The starting design was an antibody Fv modelled against the XisI protein from Cyanophyceae, with its heavy-chain CDR3 lying along a target loop.

Target sequence: METITYQQLIKDIIENYAHKHPQDNDIETQIVCDTINNHYLLLYVGWQGEKQIYGCPIHVDIKDNKFWIQRDLTEQGIASQLLESGVSKENIVLGFRSPFNRKFTDFATP

Starting Fv: VH: QVQLVESGGGVVRPGRSLRLSCAASGFTFKYYGMNWVRQAPGKGLEWVAYISSDGSSTYYRDSVKGRFTISRDDSKNTLYLQMNSLRTEDTAVYYCARAGNYTFVDSPLPSALPVWGLGTTVTVSS VL: DIVMTQSPLSLSVTPGEPASISCRSSQSLEVEEDISALDWYLQKPGHSPQLLIYLASLRASGVPDRFSGSGSGTEYTLKISRVEAEDVGVYYCMQGLQFPLTFGQGTKLEIK

Modelled complex:
């Protein structure tokens, strides 16, 4: 797949998740899609009463034509969504796993 | 439209066997772990068994170990529960449930149950 | 096994008023700071359970923002900011930290 297609795929995944997970008026959903450096994030930012809310349910990078899943708190899973969209396992890295533990998955180790 | 549909429930006498099936559609079945959860009449939810996406790991609640076998056939998008030596306390509605796939730590965890089937009723009585 | 204890077991609420349900676990459910393997499910009368909240505080797809979850360690809370008629049913917490997966006893929510 071309890099542009990967960029649109992860943007679509993040936007769909945000649409299906509305937040309180006091909590902003921030979608960060840096297509120059290939960082794609969903952030929750705000306040719940006196408690500051700062969380990142989704963080995916595109490096060397591979998806790097750095954080994934989605109930469906980002890797499974990428696979269902036709991305091969060789182009997905579970970045949240140590380099050692990646060897015991079916995904790429870079 | 993600869907799970159970079948194979019925009324049987103690000591008999039943095989439950759960047909999956609307998602790629082989990528997800699967569970059976049951609910006795008027009671709460009780987890029964789990099978991993590749089928390599299975777990059971103690009261069913040795009597129940969870299995999957990915070519048919179907989850199974073989229930042998049934007892009256196995009387329940049985749900299949798809495990979630979120990961955020270096070690795997059991996950939430975001997708549930419709349930099938098993009654064990003399 | 991790024992999950809910309170109250029954709750009657006037429509539009808040509701709060507690869940205690026999050991910590924390996986990392601010993330715990604790879910909330709603079973409406005559229906299958549905996931409301996972990892203690994240809403499942399509769940209205009047539902919120919080807590850490061994104590967790589900809050409904304004109860509506369709919220009637039985609420269950569940730990997803280790097998066997275990549920609380359930909390029945009714409308006054």
């Amino acid at each position: 797949m071309e890099t542009i297609t990967y960029q649109q795929l992860i943007k679509d995944i993040i936007e769909n998740y945000a649409h299906k997970h509305p937040q309180d008026n006091d909590i902003e959903t921030q979608i960060v899609c840096d297509t120059i450096n290939n960082h794609y994030l969903l952030l929750y930012v705000g306040w719940q009463g006196e408690k500051q809310i700062y969380g990142c349910p989704i963080h995916v990078d595109i490096k060397d034509n591979k998806f790097w899943i750095q954080r994934d708190l989605t109930e469906q899973g980002i890797a499974s969504q990428l696979l269902e969209s036709g991305v091969s396992k060789e182009n997905i890295v579970l970045g949240f796993r140590s380099p050692f533990n990646r060897k015991f998955t079916d995904f790429a180790t870079p | 439209q993600v869907q799970l549909v159970e079948s194979g429930g019925g009324v049987v006498r103690p000591g008999r066997s039943l095989r439950l099936s759960c047909a999956a559609s609307g998602f790629t079945f082989k990528y997800y772990g699967m569970n059976w959860v049951r609910q006795a009449p008027g009671k709460g939810l009780e987890w029964v068994a789990y099978i991993s996406s590749d089928g390599s790991s299975t777990y059971y609640r103690d009261s069913v170990k040795g009597r129940f076998t969870i299995s999957r056939d990915d070519s048919k998008n179907t989850l199974y529960l073989q229930m042998n030596s049934l007892r009256t306390e196995d009387t329940a509605v049985y749900y299949c449930a798809r495990a979630g796939n979120y990961t955020f730590v270096d070690s795997p965890l059991p996950s939430a149950l975001p997708v549930w089937g419709l349930g099938t009723t098993v009654t064990v009585s003399s | 096994d991790i024992v999950m204890t809910q309170s109250p077991l029954s709750l009657s609420v006037t429509p539009g008023e808040p509701a709060s349900i507690s869940c205690r676990s026999s050991q910590s459910l924390e996986v990392e700071e601010d993330i715990s393997a604790l879910d909330w499910y709603l079973q409406k009368p005559g229906h299958s359970p549905q996931l409301l909240i996972y990892l203690a505080s994240l809403r499942a797809s399509g769940v209205p923002d009047r539902f919120s979850g919080s807590g850490s360690g061994t104590e967790y809370t589900l809050k409904i900011s304004r109860v509506e008629a369709e919220d009637v049913g039985v609420y269950y917490c569940m730990q997803g930290l280790q097998f066997p997966l275990t549920f609380g006893q359930g909390t029945k929510l009714e409308i006054k």

All structures and binding outcomes here were computed, and none was measured. H: and L: mark the antibody's heavy and light chains, and unprefixed residues belong to the target. Numbering is sequential along each chain and follows no antibody scheme.

H:Asn101, H:Tyr102 and H:Thr103 paired backbone to backbone with Glu75, Thr74 and Asp72. Leu73 was surrounded by H:Tyr102, H:Phe104, L:Ile35, L:Tyr54, L:Leu55 and L:Leu58, with L:Tyr54 also hydrogen bonding to Tyr17 and Glu75. Around this core, CDR-H1 met the helix carrying Ser80 and Glu84, H:Asp106 reached Arg97, Ser98 and Asn101, and L:Glu32 formed a salt bridge with Arg71. This design was the first reference, meaning the best so far, on which each round was built and against which it was judged.

## Round 1: H:G100L and H:T103N

The CDR-H3 mutations H:G100L and H:T103N together underperformed the reference in silico. The leucine rested against Glu75, which glycine had only grazed, but H:Asn103 lost threonine's backbone bond to Asp72 and most of its contact with Phe96. The backbone bond from H:Asn101 to Glu75 also went, as did CDR-H1 packing against Glu84. The loop may have shifted to fit the added bulk, though neither mutation could be blamed individually.

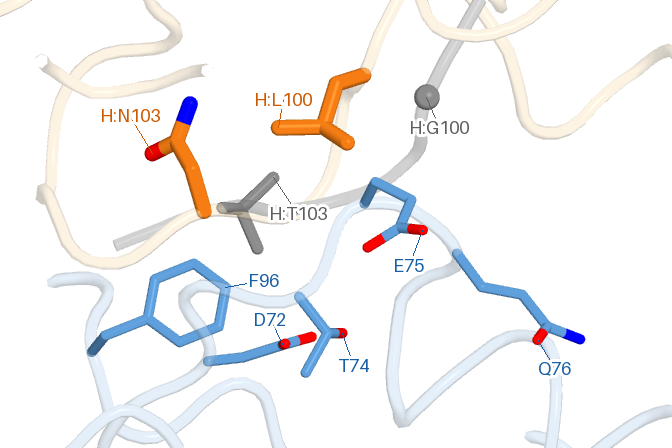
H:G100L and H:T103N, with old side chains in gray, new ones in orange, and target residues including Asp72, Glu75 and Phe96 in blue. Each close-up shows one of several predicted models, with close polar atoms joined by dashes; the text follows the consensus of the predictions, so the two can differ.

## Round 2: H:Y32R and L:L55V

Combining H:Y32R with L:L55V was predicted to diminish binding. Arginine traded tyrosine's hydrogen bond to Ser80 for one to the Gln76 backbone and a salt bridge with Glu84. The shorter L:Val55 no longer reached Leu73, and CDR-H3 lost its backbone pairing with Thr74 and Asp72. A new salt bridge apparently could not make up for a loosened core.

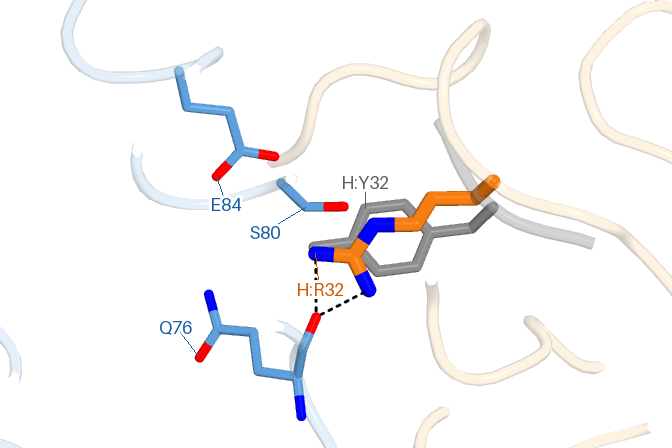
H:Y32R with target residues Gln76, Ser80 and Glu84.

## Round 3: H:N101G and H:T103K

With H:N101G and H:T103K, predicted affinity was about unchanged, and the reference stayed. Glycine kept the bond to Glu75, as a main-chain interaction needs no particular side chain. Lysine only skimmed Asp72 and Phe96, where threonine had made a backbone bond and a packing contact. The contacts did not explain why that loss went unpenalized.

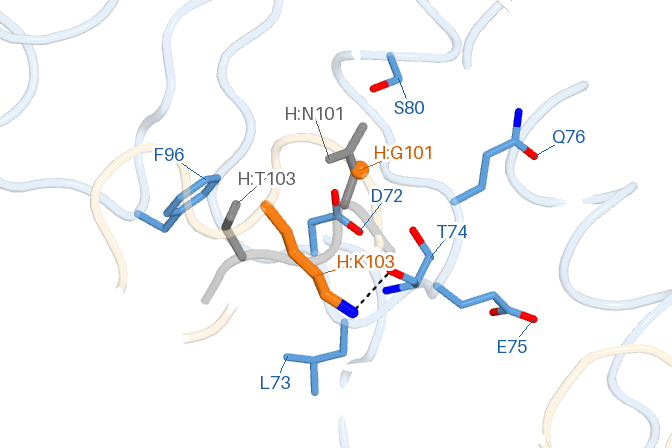
H:N101G and H:T103K with the target's Asp72 to Gln76 stretch, Ser80 and Phe96.

## Round 4: H:Y32H and L:Y54E

The pair H:Y32H and L:Y54E came out far behind in the prediction. The complex could not be placed reliably, so there were no new contacts to interpret. In the reference, H:Tyr32 had bonded to Ser80, while L:Tyr54 lay across Leu73, Thr74 and Glu75 within a hydrogen-bond network. Replacing that ring with a negative charge beside Glu75 was a plausible cause, although the histidine may have contributed.

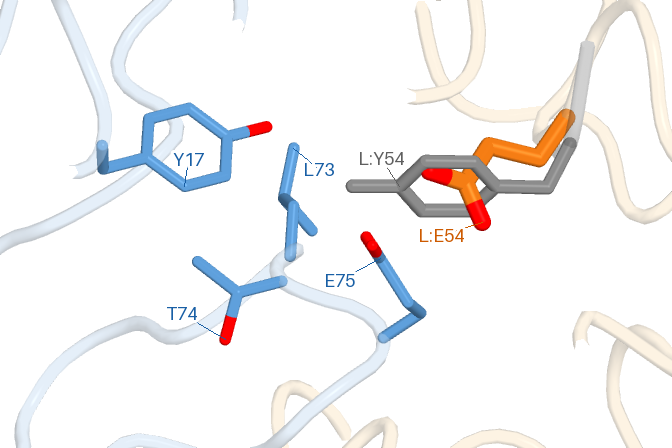
L:Y54E with target residues Tyr17, Leu73, Thr74 and Glu75.

## Round 5: H:Y32L and H:G100E

Predicted affinity was much lower with H:Y32L and H:G100E. Again, no trustworthy binding arrangement emerged. Leucine lacks the hydroxyl that H:Tyr32 had offered Ser80, and glutamate put an acid where H:Gly100 had sat close to Glu75. Charge repulsion would fit both this round and the previous one, but both also removed H:Tyr32.

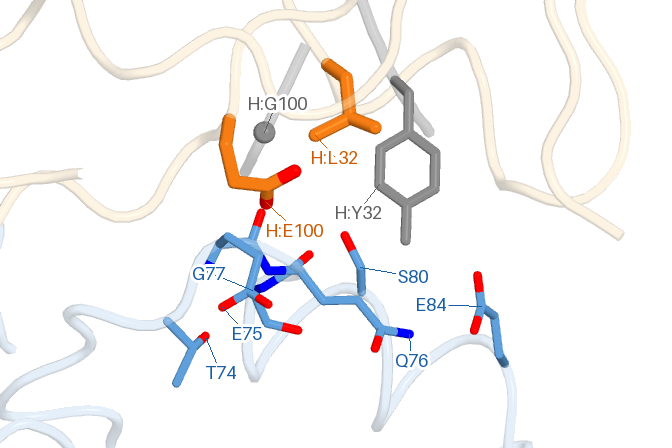
H:Y32L and H:G100E with target residues including Glu75, Gln76, Ser80 and Glu84.

## Round 6: H:T103N and L:G96S

Paired with L:G96S, H:T103N outperformed the reference in silico, and both mutations were carried forward. This time asparagine preserved threonine's backbone bond to Asp72 and its contact with Phe96. Neither glycine nor serine at L:96 engaged the target consistently. The contacts therefore offered no clear reason for the gain, and the credit belonged to the pair.

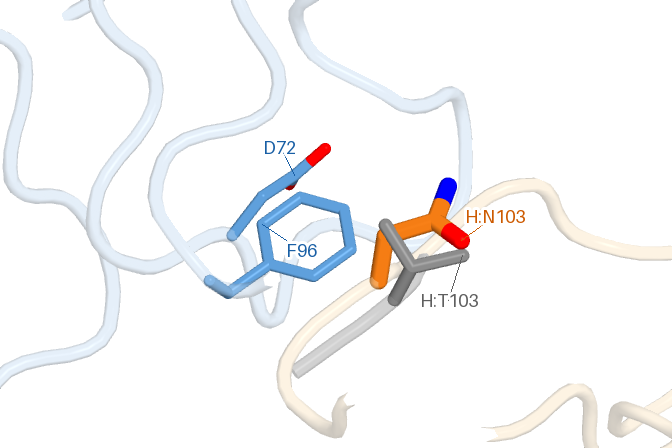
H:T103N with target residues Asp72 and Phe96.

## Round 7: H:G100L

H:G100L, made alone on the new reference, was predicted to diminish binding sharply. Leucine again turned a glancing contact with Glu75 into a close one, and H:Asn101 gained a hydrogen bond to Ser80. However, H:Thr28 lost its hydrogen bonds to Glu84, and H:Tyr32 came away from Gln76. In these surroundings, the larger side chain seemed to fit only at the expense of CDR-H1.

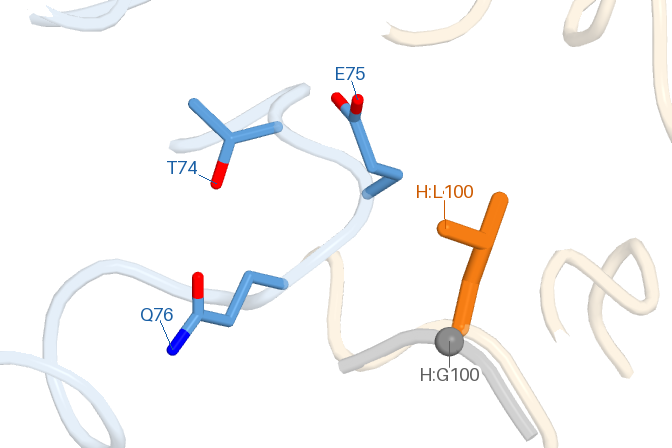
H:G100L with target residues Thr74, Glu75 and Gln76.

## Round 8: H:Y32H and H:N103P

The variant carrying H:Y32H and H:N103P came out behind in the prediction. Histidine only brushed Gln76 and Ser80, both of which tyrosine had engaged. Proline stayed against Phe96 but lost the backbone bond to Asp72, consistent with its lack of an amide hydrogen, and neighbouring H:Tyr102 lost its pairing with Thr74. Salt bridges appeared from H:Asp106 to Arg97 and from L:Asp34 to Lys51, but evidently did not offset the combined disruption.

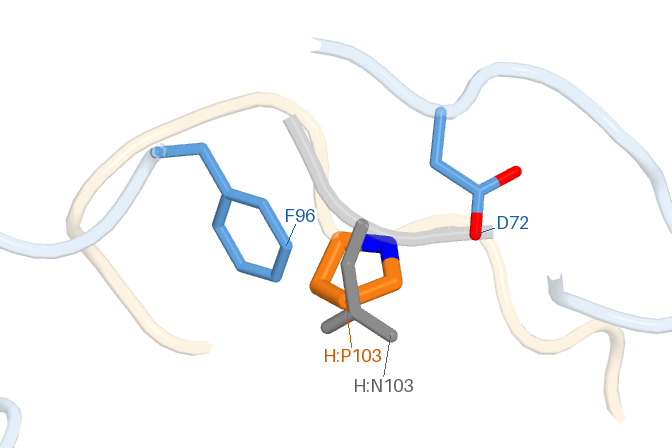
H:N103P with target residues Asp72 and Phe96.

## Round 9: H:F27Y

H:F27Y finished level with the reference in silico and was not kept. Either ring made only marginal contact with Glu84, so the added hydroxyl probably had little to do. Nearby, H:Tyr32 picked up a hydrogen bond to the Gln76 backbone without changing the outcome.

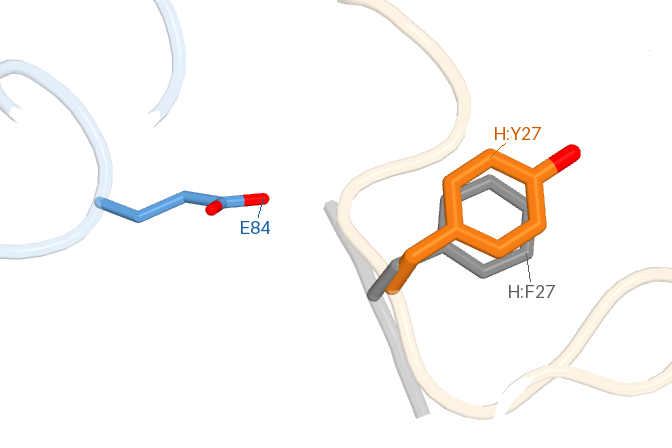
H:F27Y with target residue Glu84.

## Round 10: H:N103E

H:N103E left predicted affinity about where it was, so asparagine remained. Glutamate maintained the backbone bond to Asp72 and the contact with Phe96, although H:Asp106 lost its backbone hydrogen bond to Arg97. Threonine, asparagine and glutamate had now all supported the same local contacts, suggesting that side-chain identity mattered fairly little here.

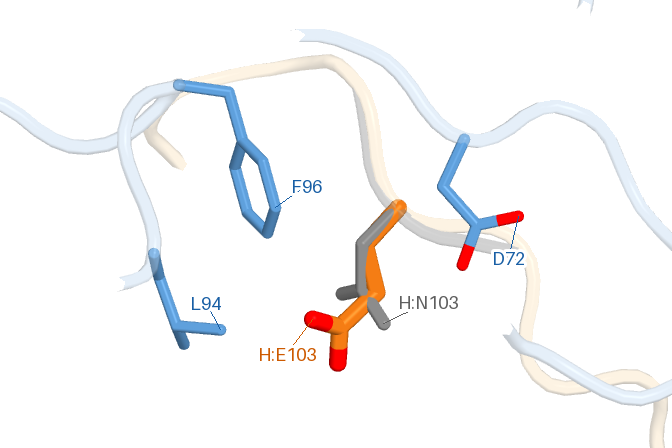
H:N103E with target residues Asp72, Leu94 and Phe96.

## Round 11: H:Y32S and H:F104Y

Together, H:Y32S and H:F104Y underperformed in silico. The small serine gave up tyrosine's contacts with Gln76 and Ser80, whereas H:Tyr104 sat against Leu73 as phenylalanine had. H:Asn101 gained a hydrogen bond to the Gln76 backbone. Losing H:Tyr32 looked the likelier cause, but a cost from adding a hydroxyl near the hydrophobic cluster could not be excluded.

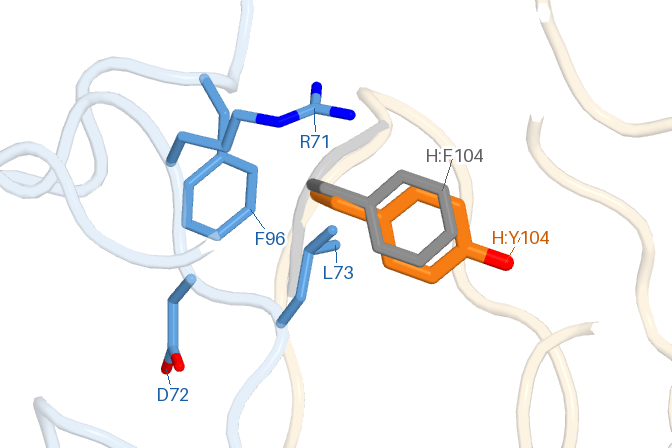
H:F104Y with target residues Arg71, Asp72, Leu73 and Phe96.

## Round 12: H:V105T and H:P114G

The combination of H:V105T and H:P114G was predicted to boost binding and became the reference. Valine had hardly reached Phe96 and Arg97, while threonine hydrogen bonded to Arg97 through its backbone. Glycine gave up most of proline's contact with Glu75, which now formed a salt bridge with H:Arg98. H:Tyr32 switched from packing against Gln76 to bonding with its backbone, and H:Asp106 lost packing against Arg97 and Ser98. Removing the rigid proline may have let the loop settle differently, though the two mutations were not tested separately.

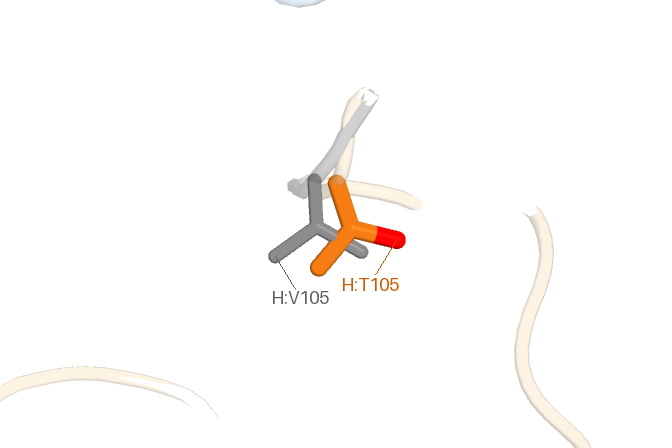
H:V105T, with no target residue near enough to be drawn.

## Round 13: H:G100L

On this background, H:G100L came out ahead in the prediction and was carried forward. Leucine once more pressed against Glu75 where glycine had scarcely touched. H:Asn101 gained packing against Gln76 and a hydrogen bond to its backbone, and the L:Ser61 backbone bonded to Glu75. In exchange, the H:Arg98 salt bridge, the H:Tyr32 bond to Gln76 and the H:Tyr102 packing against Thr74 were lost.

The same single mutation had fallen far behind in round 7, and the backgrounds differed only by H:V105T and H:P114G. Since H:Pro114 had also leaned on Glu75, a reasonable inference was that its removal made room for leucine.

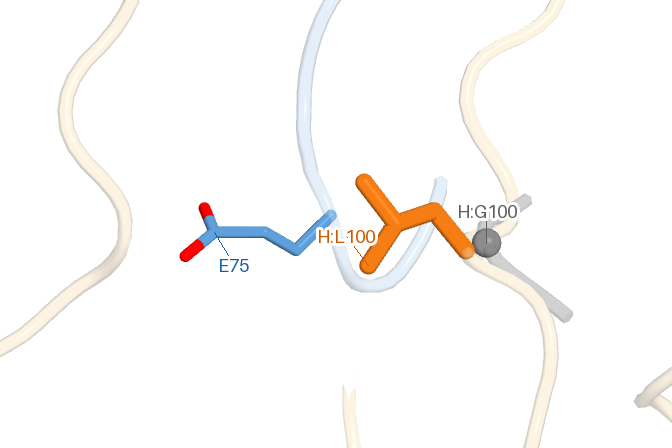
H:G100L with target residue Glu75.

## Round 14: H:S107I and L:D34G

Adding H:S107I and L:D34G made no appreciable difference to predicted binding, and neither was retained. Isoleucine just grazed the target's Asn101, where serine had made no lasting contact, and L:34 stayed free of the target with either residue. H:Asp106 lost its backbone bond to Arg97. Both mutated positions appeared too peripheral to matter much.

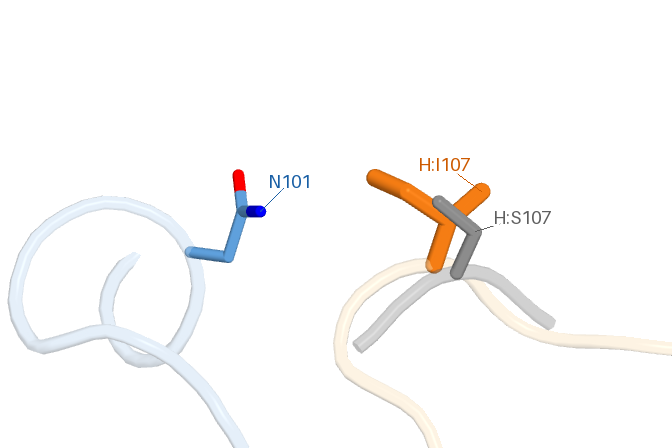
H:S107I with the target's Asn101.

## Round 15: H:N101D and H:D106M

H:N101D with H:D106M underperformed the reference by a wide margin in silico. H:Asp101 bonded to Ser80 but lost asparagine's backbone pairing with Glu75 and its hold on Gln76. Methionine, a poor hydrogen-bonding partner, kept none of the links from H:Asp106 to Arg97, Ser98 and the target's Asn101. CDR-H1 also lost contacts with Ser80 and Glu84, despite some gains on the light chain. The dismantled polar network, the new acid near Glu75, or both could have been responsible.

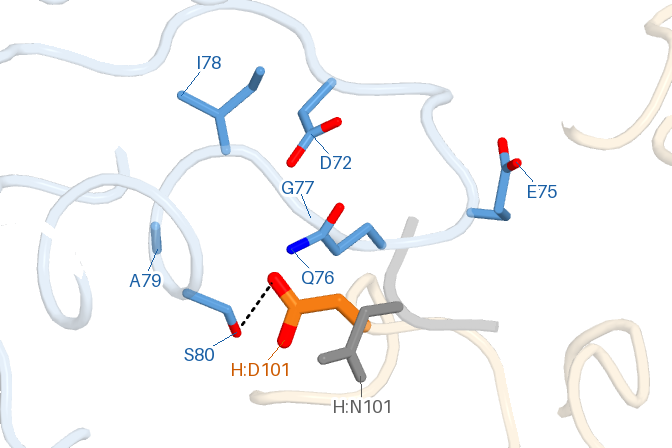
H:N101D with target residues including Glu75, Gln76 and Ser80.

## The best design and what the target favored

The best design was the one from round 13, carrying H:G100L, H:T103N, H:V105T, H:P114G and L:G96S. It came out far ahead of the starting Fv in the prediction, with a confidently modelled interface.

Final sequence: VH: QVQLVESGGGVVRPGRSLRLSCAASGFTFKYYGMNWVRQAPGKGLEWVAYISSDGSSTYYRDSVKGRFTISRDDSKNTLYLQMNSLRTEDTAVYYCARALNYNFTDSPLPSALGVWGLGTTVTVSS VL: DIVMTQSPLSLSVTPGEPASISCRSSQSLEVEEDISALDWYLQKPGHSPQLLIYLASLRASGVPDRFSGSGSGTEYTLKISRVEAEDVGVYYCMQSLQFPLTFGQGTKLEIK

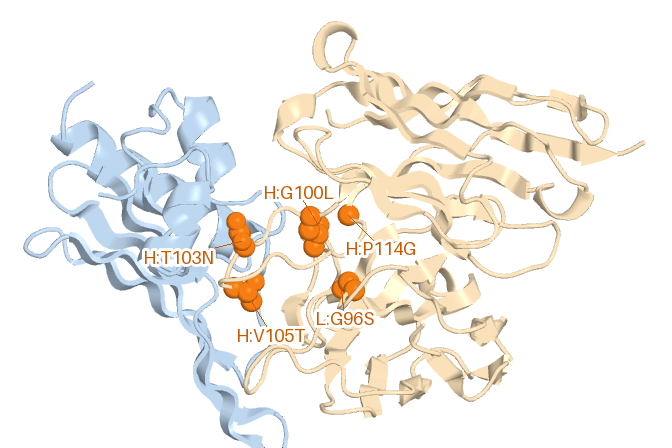
The whole final complex, with the target in pale blue, the antibody in pale orange and side chains that differ from the start as orange spheres.

The predictions favored a binder that gripped the Asp72 to Gln76 stretch through backbone pairing from H:101 to H:103, and enclosed Leu73 with aromatic and aliphatic side chains: H:Tyr102, H:Phe104, L:Ile35, L:Leu55 and L:Leu58. Several polar residues were tolerated at H:103. Beside Glu75, the preferred arrangement was tyrosine at L:54, an uncharged residue at H:101 and leucine at H:100, with the leucine helping only once H:Thr105 and H:Gly114 were present. At the flanks, the best model kept H:Thr28 and H:Tyr31 against the Glu84 helix, L:Glu32 paired with Arg71, and a short hydrogen-bond acceptor, H:Asp106, facing Ser98 and Asn101.

The predictions argued against acids near Glu75 at L:54, H:100 or H:101, proline at H:103, a shorter side chain at L:55 and a hydrophobic one at H:106. Every variant replacing H:Tyr32 also fell behind, although that residue made no firm contact in the final model. All of these cautions came from paired mutations, so individual blame remained uncertain. Overall, the predictions favored preserving the fit around Leu73 and Glu75 over adding salt bridges at the edges.